# Substitutions in an antibody Fv against a dinitrogenase iron-molybdenum cofactor biosynthesis domain-containing protein

The bacterial target: MFKSLFIIMAPDGDPSKHRATITTDKAEVTAVFIEMMNFDQAVDVAKDMVQKQGVQSVYLCAGFTHQAVARIASAVGGRAAVQVARGDVPSTMLAGEILTKEGWFEEEG

The starting Fv: VH: EVQLVQSGAEVKKPGESLKISCKGSGYKFRYLAVGWVRQMPGKGLEWMGFILIDDSDTNYAPSFQGQVTISADKSISTAYLQWSSLKASDTAMYYCARAREFNFILQIRSWGQGTLVTVSS VL: DIQMTQSPSSLSASVGDRVTITCRASQSIRSFLAWYQQKPGKAPKLLIYAADSLKSGVPSRFSGSGSGTDFTLTISSLQPEDFATYYCQQSYSLSLTFGQGTKVEIK

In silico complex, binder last:
């Protein structure tokens, strides 16, 4: 069984509430939302899933900084692969427009 | 809403060092970016650069690279702007700006009250 | 660097007038444009983001339009509190840049 973890962000993400697992005979993927830019949550989720759930590969969404990727890679200590998605410029800019219109950059007050 | 509170006005002489501060409150400040904006007397707004508070990753506008230091202490929710040797041309109002960053997109949403820096003989 | 050019640099208007300020970018910035209002001695205040999205709490007499290189801020009926300097600002690049400002004065 190949077990993978996908960590994604939303302004209202809560890793204790916003997760889902999809399973086949050969693979299991768990998707988990963290609060946008809250990399402490990402480190905790990755460590826990690798240590307690046997996750073998961690995929990080495009919002993860290089320093955040390094923190997660260090935290799992080579026990799981750590990879990050990067988009090309046209897609990055289009996604930025969409997220701006959806209020992802707004302050909650 | 999280407020940004800047340190008070400064009167300095050329050649002196200075470090001004921008303190966030009420929100998880460490997960945000803080930018700095200069406004020279009677002039417009100039972007100086920003810092991601949590990891201290900085990005300077080209004309300010090497001219100032942007830093942060996430343990006290504070960002800093610093000069090693002030010039008379550094006389300006300096604003900090609270921003969010995601996937190479940075957007300012709120501002501190400003710190007036006067550099004169 | 992306240059932002505002027009006009200043204007005089009366209460109740319709005011239009334009902003031109030196290259396409898609919709990554914000408008700010600044009064003397005060920090800038965000009015419009994403070219046409009104910031919460900003009066509906303010509106923004445009995409690409040409953008417009409109005040449909100028009020006494609207006499200020207005700035556009692009966020297409991490090297943010502002327009030079447009001062709206009482006639």
């Amino acid at each position: 069984m190949f077990k993978s973890l996908f960590i994604i962000m939303a302004p209202d993400g809560d890793p204790s509430k916003h997760r889902a697992t999809i399973t086949t005979d050969k693979a299991e993927v768990t998707a988990v939302f963290i609060e946008m830019m809250n990399f402490d949550q990402a480190v905790d989720v990755a460590k826990d899933m690798v240590q307690k759930q046997g996750v073998q590969s961690v995929y990080l969404c495009a919002g993860f900084t290089h320093q955040a990727v390094a923190r997660i890679a260090s935290a799992v200590g080579g026990r799981a692969a750590v990879q990050v998605a990067r988009g090309d410029v046209p897609s990055t800019m289009l996604a930025g427009e969409i997220l701006t219109k959806e209020g992802w950059f707004e302050e909650e007050g | 809403e999280v407020q940004l509170v800047q340190s008070g006005a400064e009167v300095k002489k050329p050649g002196e060092s200075l470090k001004i501060s921008c303190k966030g409150s009420g929100y998880k400040f460490r997960y945000l970016a803080v930018g700095w904006v200069r406004q020279m007397p009677g002039k417009g707004l100039e972007w100086m650069g920003f810092i991601l508070i949590d990891d201290s990753d900085t990005n300077y506008a080209p004309s300010f690279q090497g001219q100032v230091t942007i830093s942060a202490d996430k343990s006290i929710s504070t960002a800093y702007l610093q000069w090693s040797s002030l010039k008379a041309s550094d006389t300006a109002m300096y604003y900090c700006a609270r921003a969010r960053e995601f996937n190479f997109i940075l957007q300012i949403r709120s501002w501190g009250q400003g710190t007036l820096v006067t550099v004169s003989s | 660097d992306i240059q932002m050019t505002q027009s006009p640099s200043s204007l005089s208007a009366s209460v109740g007038d319709r005011v239009t300020i334009t902003c031109r970018a030196s290259q396409s910035i898609r919709s990554f444009l914000a408008w700010y209002q600044q009064k003397p001695g005060k920090a800038p205040k965000l009015l419009i983001y994403a070219a046409d999205s009104l910031k919460s709490g900003v009066p509906s007499r303010f509106s923004g339009s445009g995409s690409g290189t040409d953008f417009t801020l409109t005040i449909s009926s100028l009020q006494p509190e609207d006499f200020a300097t207005y700035y556009c600002q692009q966020s297409y690049s991490l090297s943010l840049t502002f327009g030079q400002g447009t001062k709206v004065e009482i006639k």

Antibody residues are marked HC (heavy chain) or LC (light chain) and numbered sequentially along each chain. All structures and binding effects described here were computed, and none was measured.

The site combined a hydrophobic patch, including target Met9, Met36, Met93, Leu99 and Phe105, with charged residues such as target Asp40, Glu97, Lys101, Glu106 and Glu107. CDR-H3 covered the patch, CDR-H1 and CDR-H2 lay near target Met37 and Gln67, and the LC met the helix running through target Met93 and Lys101. Each variant was compared with the template, the best design up to that point.

## LC F32L

LC F32L was predicted to leave the stability of the complex about unchanged. In CDR-L1, LC Phe32 lay against target Met93, Gly96 and Glu97, whereas leucine reached only Glu97. LC Arg30 shifted its packing toward target Leu94, perhaps compensating. The template stayed as it was.

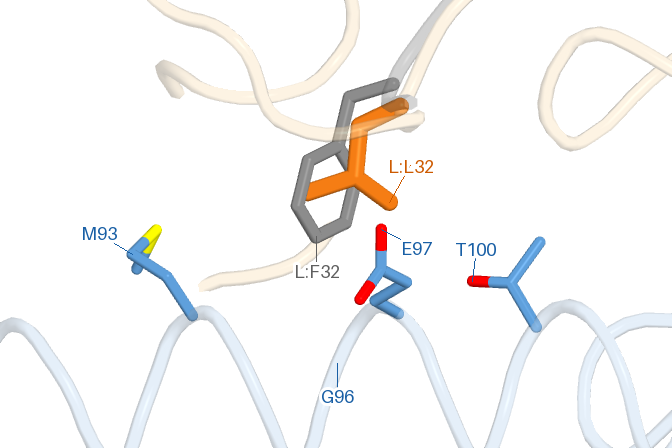
LC F32L beside target Met93, Gly96, Glu97 and Thr100, with the old side chain gray, the new one orange and target residues blue. Each close-up shows one of several predicted models, with close polar atoms joined by dashes; a bond that most other predictions lack is treated as absent in the text.

## HC Y31R

HC Y31R was predicted to destabilize the complex strongly. HC Tyr31, in CDR-H1, packed against target Met37 and Asn38 and hydrogen-bonded to target Asp40. The variant could not be placed reliably on the target. Despite the nearby acid, a flexible cation was probably a poor replacement for the flat ring.

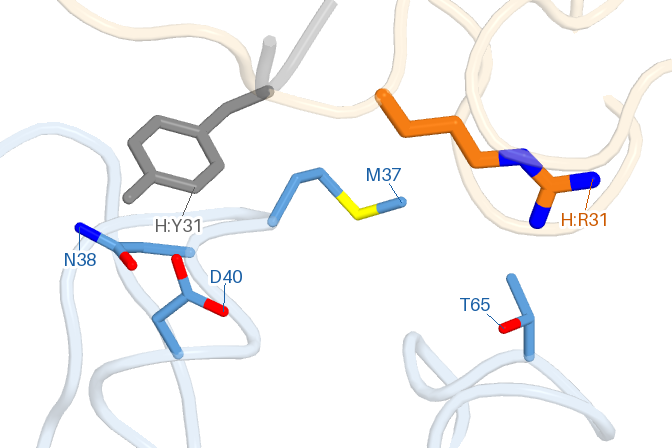
HC Y31R near target Met37, Asn38, Asp40 and Thr65.

## LC S53R

LC S53R was predicted to destabilize the complex. LC Ser53, in CDR-L2, had no persistent contact. Arginine packed against target Lys101 and hydrogen-bonded to its backbone, but also brought like charges together, which may have outweighed those gains. HC Tyr31 also lost its bond to target Asp40.

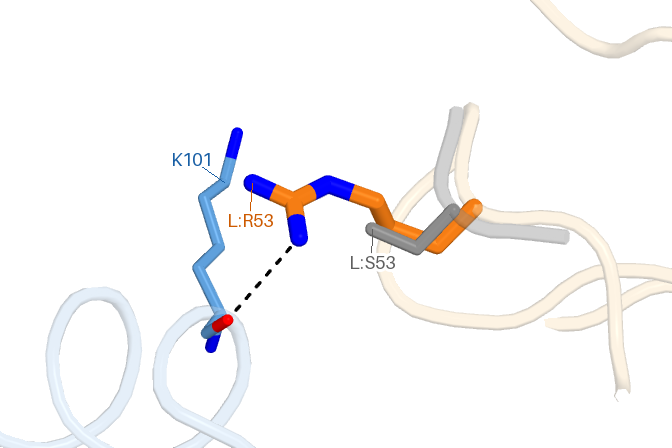
LC S53R near target Lys101.

## LC S31N

Strong destabilization was predicted for LC S31N. LC Ser31, in CDR-L1, hydrogen-bonded to target Glu97 through both backbone and side chain. With asparagine, no dependable binding mode emerged, suggesting that the larger amide did not fit this close arrangement.

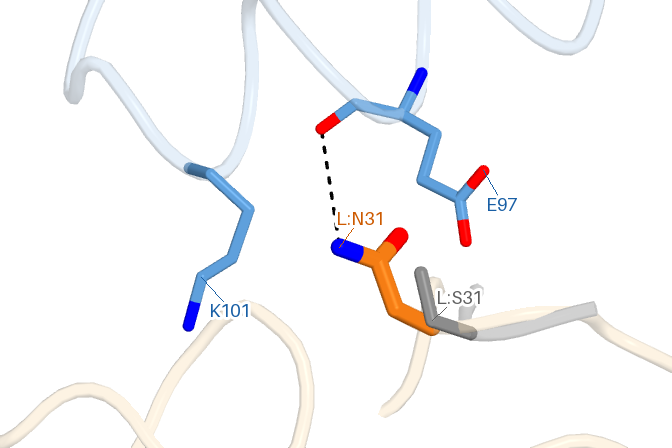
LC S31N near target Glu97 and Lys101.

## HC R100K

HC R100K was predicted to be neutral and was not adopted. Like the arginine it replaced in CDR-H3, lysine packed against target Phe105 and hydrogen-bonded to the backbone of target Glu106. Either long, positive side chain apparently served.

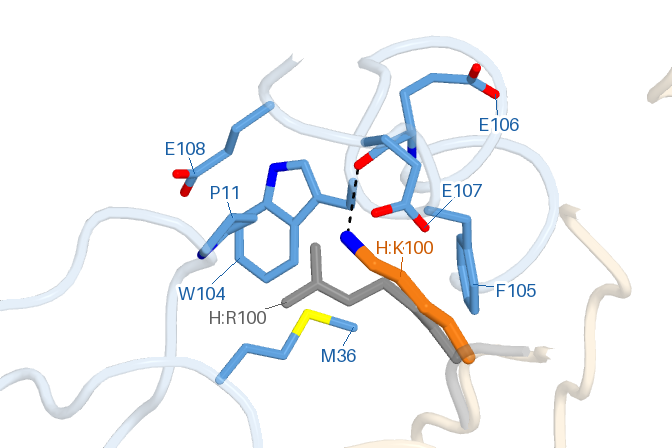
HC R100K near target Met36, Phe105, Glu106 and Glu107.

## HC I105V

HC I105V was predicted to destabilize the complex severely. HC Ile105, in CDR-H3, rested on target Met93 and Phe105. Valine is only a methylene smaller, yet the variant's position on the target became uncertain. The hydrophobic packing here may have needed isoleucine's full reach.

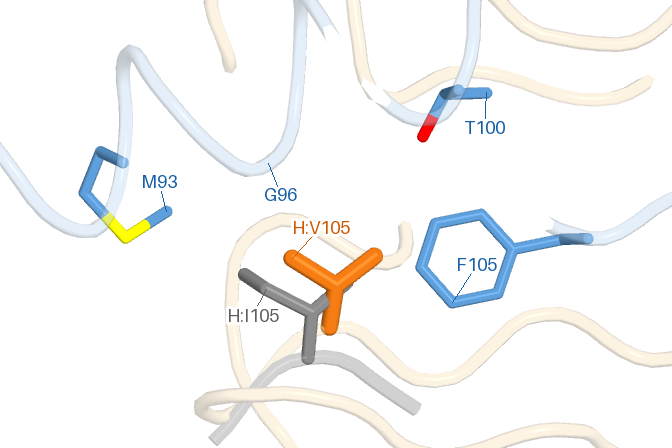
HC I105V near target Met93, Gly96, Thr100 and Phe105.

## HC R100D

For HC R100D, the prediction was a much less stable complex. The model settled on no reliable arrangement. Unlike lysine, aspartate probably could not reproduce the contacts of HC Arg100 with target Phe105 and Glu106, being short and negatively charged beside an acidic loop.

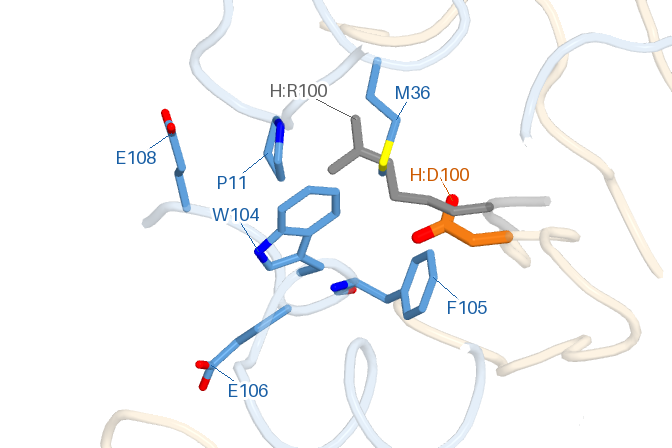
HC R100D near target Phe105, Glu106 and Glu108.

## HC F104K

HC F104K was predicted to stabilize the complex, and the variant became the template. Neither residue at this CDR-H3 position made a lasting target contact, although HC Tyr31 switched its hydrogen bond from target Asp40 to Asn38. The contacts did not explain the gain. Replacing an unused hydrophobic ring with a positive charge may have suited the acidic target.

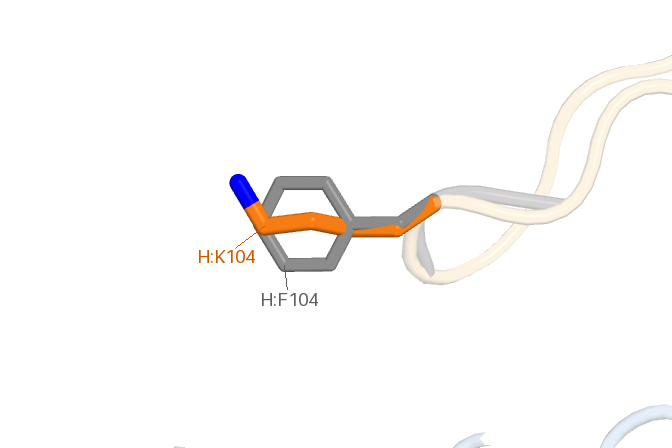
HC F104K, with no target residue close enough to be drawn.

## HC F102V

HC F102V was predicted to destabilize the complex greatly. From CDR-H3, HC Phe102 nestled among target Met9, Met36, Gly63, Leu99 and Phe105. The valine variant had no convincing placement, probably because so small a side chain left this hydrophobic pocket underfilled.

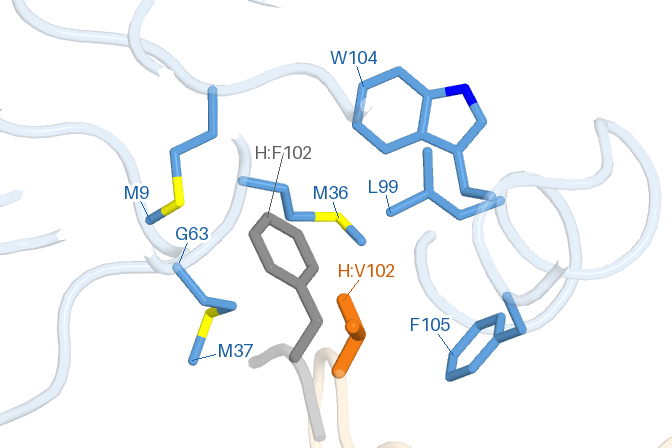
HC F102V among target Met9, Met36, Gly63, Leu99 and Phe105.

## LC S53T

Predicted stability hardly changed with LC S53T, and the template was retained. LC Ser53 now grazed target Lys101, and threonine hydrogen-bonded to it. Unlike arginine, a small neutral residue was tolerated, though an exposed hydrogen bond often gains little over one to water.

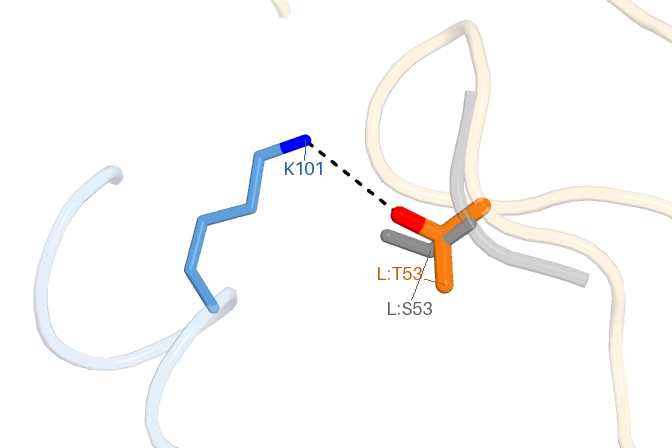
LC S53T near target Lys101.

## LC F32M

LC F32M was predicted to destabilize the complex. Methionine kept the ring's contacts with target Gly96 and Glu97 but missed target Met93. New packing by HC Ile105 on target Gly96 and LC Ser31 on target Glu97 apparently did not make up for the broad aromatic face.

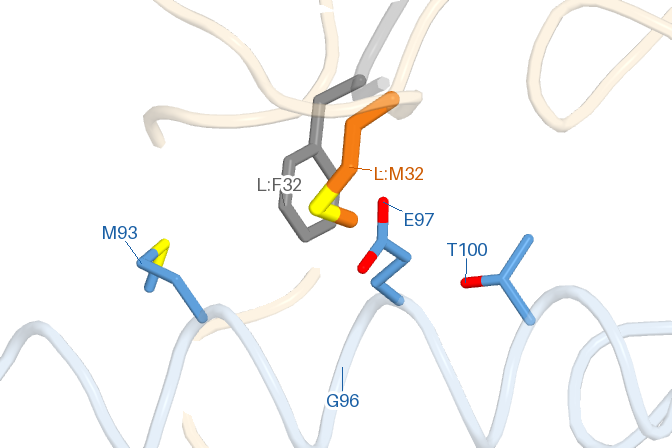
LC F32M near target Met93, Gly96, Glu97 and Thr100.

## HC R109Y

A less stable complex was predicted for HC R109Y. HC Arg109, in CDR-H3, packed against target Glu106 and formed a salt bridge with it. Tyrosine leaned on target Glu107 instead, while LC Tyr49 hydrogen-bonded to target Glu106. Losing the charge pair was the likely cost.

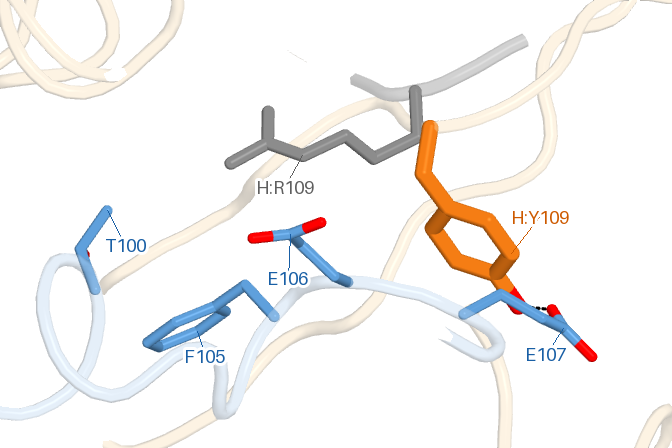
HC R109Y near target Phe105, Glu106 and Glu107.

## HC E101S

HC E101S had no appreciable predicted effect on stability and was not kept. HC Glu101, in CDR-H3, only brushed target Met37 and Phe105. Serine touched these and target Met36 just as lightly, suggesting that the carboxylate had contributed little.

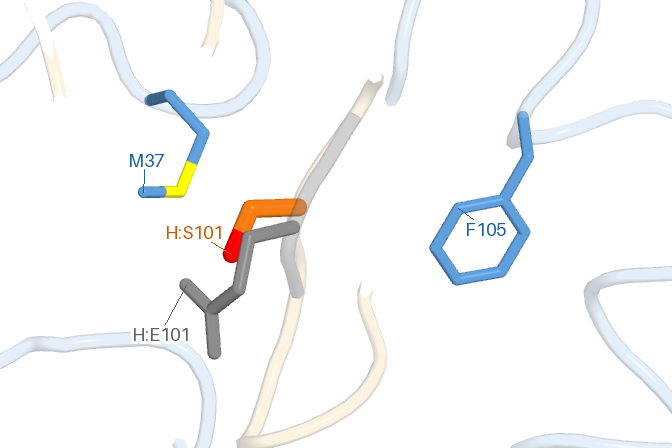
HC E101S near target Met37 and Phe105.

## LC D52K

LC D52K was predicted to destabilize the complex. LC Asp52, in CDR-L2, formed a salt bridge with target Lys101, whereas lysine found no steady partner. LC Ala50 also lost its packing against target Lys101, as did LC Tyr49 and HC Arg109 against target Glu106. As with LC S53R, positive charge seemed unwelcome here.

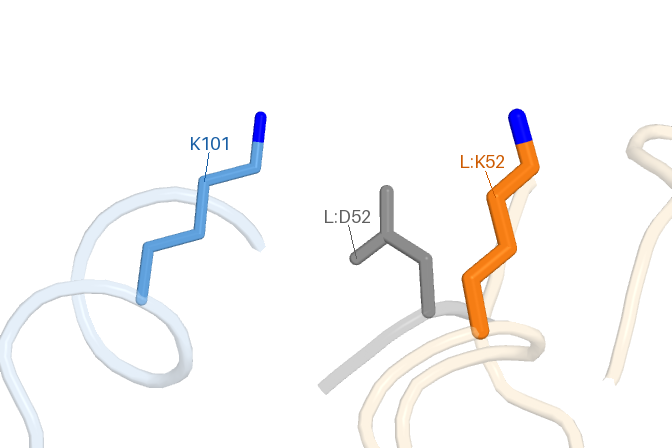
LC D52K near target Lys101.

## HC D55E

HC D55E was predicted to stabilize the complex and joined HC F104K in the template. In CDR-H2, HC Asp55 had packed only against target Gln67. Glutamate packed against target Phe39, Thr65 and Gln67, hydrogen-bonded to Thr65 and the backbone of target Ala68, and bonded to Gln67 through its own backbone. The extra methylene probably brought the same charge within reach of these partners.

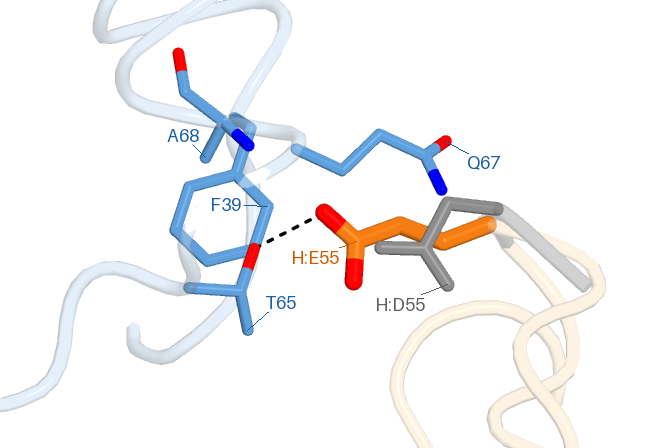
HC D55E near target Phe39, Thr65, Gln67 and Ala68.

## LC F32L with HC F104K and D55E

On this template, LC F32L was predicted to destabilize the complex. Leucine again kept target Glu97 and gave up Met93 and Gly96. This time LC Arg30 gained no packing on target Leu94, and a hydrogen bond from LC Ser53 to target Lys101 disappeared. A substitution tolerated in one background could thus be costly in another.

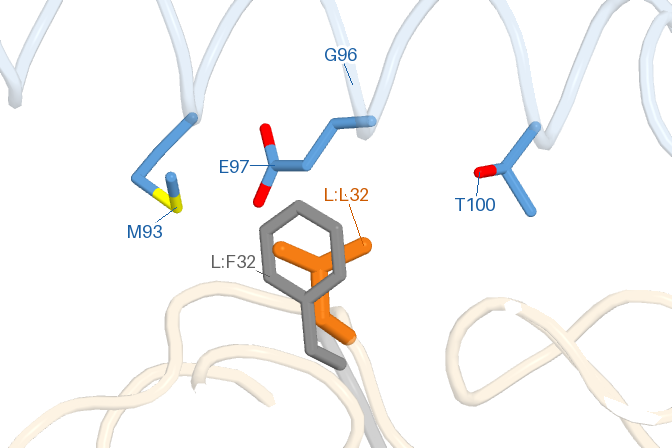
LC F32L near target Met93, Gly96, Glu97 and Thr100.

## HC R100K with HC F104K and D55E

HC R100K was again predicted to be neutral, leaving the template unchanged. Here HC Arg100 packed against target Met36 and Phe105. Lysine kept Phe105 and traded Met36 for a hydrogen bond to the backbone of target Glu106, apparently an even exchange.

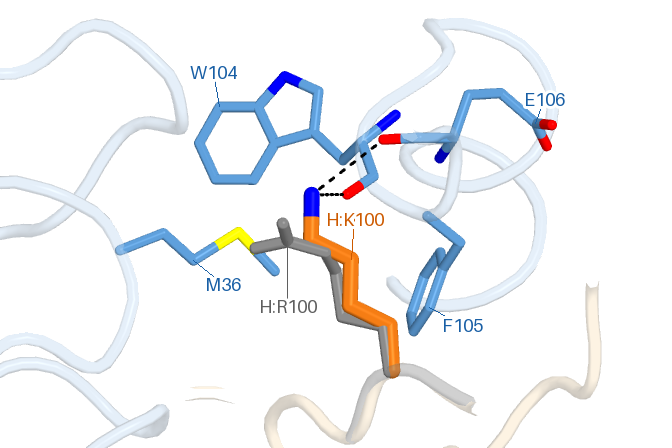
HC R100K near target Met36, Trp104, Phe105 and Glu106.

## HC E101Y

HC E101Y was predicted to stabilize the complex and was carried forward. Where glutamate had scarcely reached target Met37, tyrosine packed against it. HC Asn103 also gained packing on target Gly63, while LC Arg30 lost its contact with target Met93. Since serine had made no difference, the benefit probably came from the ring meeting methionine more than from removing the charge.

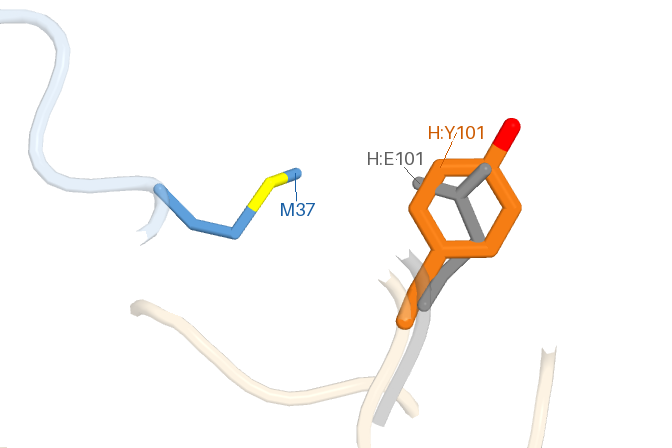
HC E101Y near target Met37.

## The resulting design

The best design overall: VH: EVQLVQSGAEVKKPGESLKISCKGSGYKFRYLAVGWVRQMPGKGLEWMGFILIDESDTNYAPSFQGQVTISADKSISTAYLQWSSLKASDTAMYYCARARYFNKILQIRSWGQGTLVTVSS VL: DIQMTQSPSSLSASVGDRVTITCRASQSIRSFLAWYQQKPGKAPKLLIYAADSLKSGVPSRFSGSGSGTDFTLTISSLQPEDFATYYCQQSYSLSLTFGQGTKVEIK

It carried HC D55E, E101Y and F104K and was predicted to form a much more stable complex than the starting Fv, with a confidently modelled interface. In that model, HC Lys104 packed against target Thr92, and HC Tyr27 and Lys28 engaged target Glu35.

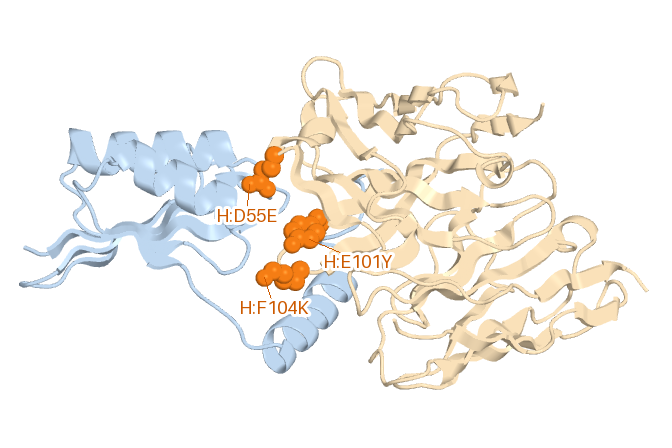
The whole final complex, with the target pale blue, the binder pale orange and side chains that differ from the start as orange spheres.

## What this target wants from a binder

The predictions favored large hydrophobic side chains at the center: HC Phe102 in the pocket around target Met36 and Leu99, HC Ile105 on target Met93 and Phe105, and LC Phe32 along the helix. Aromatic rings at HC Tyr31 and Tyr101 suited target Met37.

Around this core, they favored matched charges: arginine or lysine at HC position 100 and HC Arg109 by the acidic loop at target Glu106, and LC Asp52 opposite target Lys101. Small LC Ser31 suited target Glu97, the longer HC Glu55 suited target Thr65 and Ala68, and lysine was preferred over phenylalanine at HC position 104.

The predictions argued against shrinking the hydrophobic anchors, replacing the rings of HC Tyr31 or LC Phe32, enlarging LC Ser31, removing positive charge near target Glu106, or adding it beside target Lys101.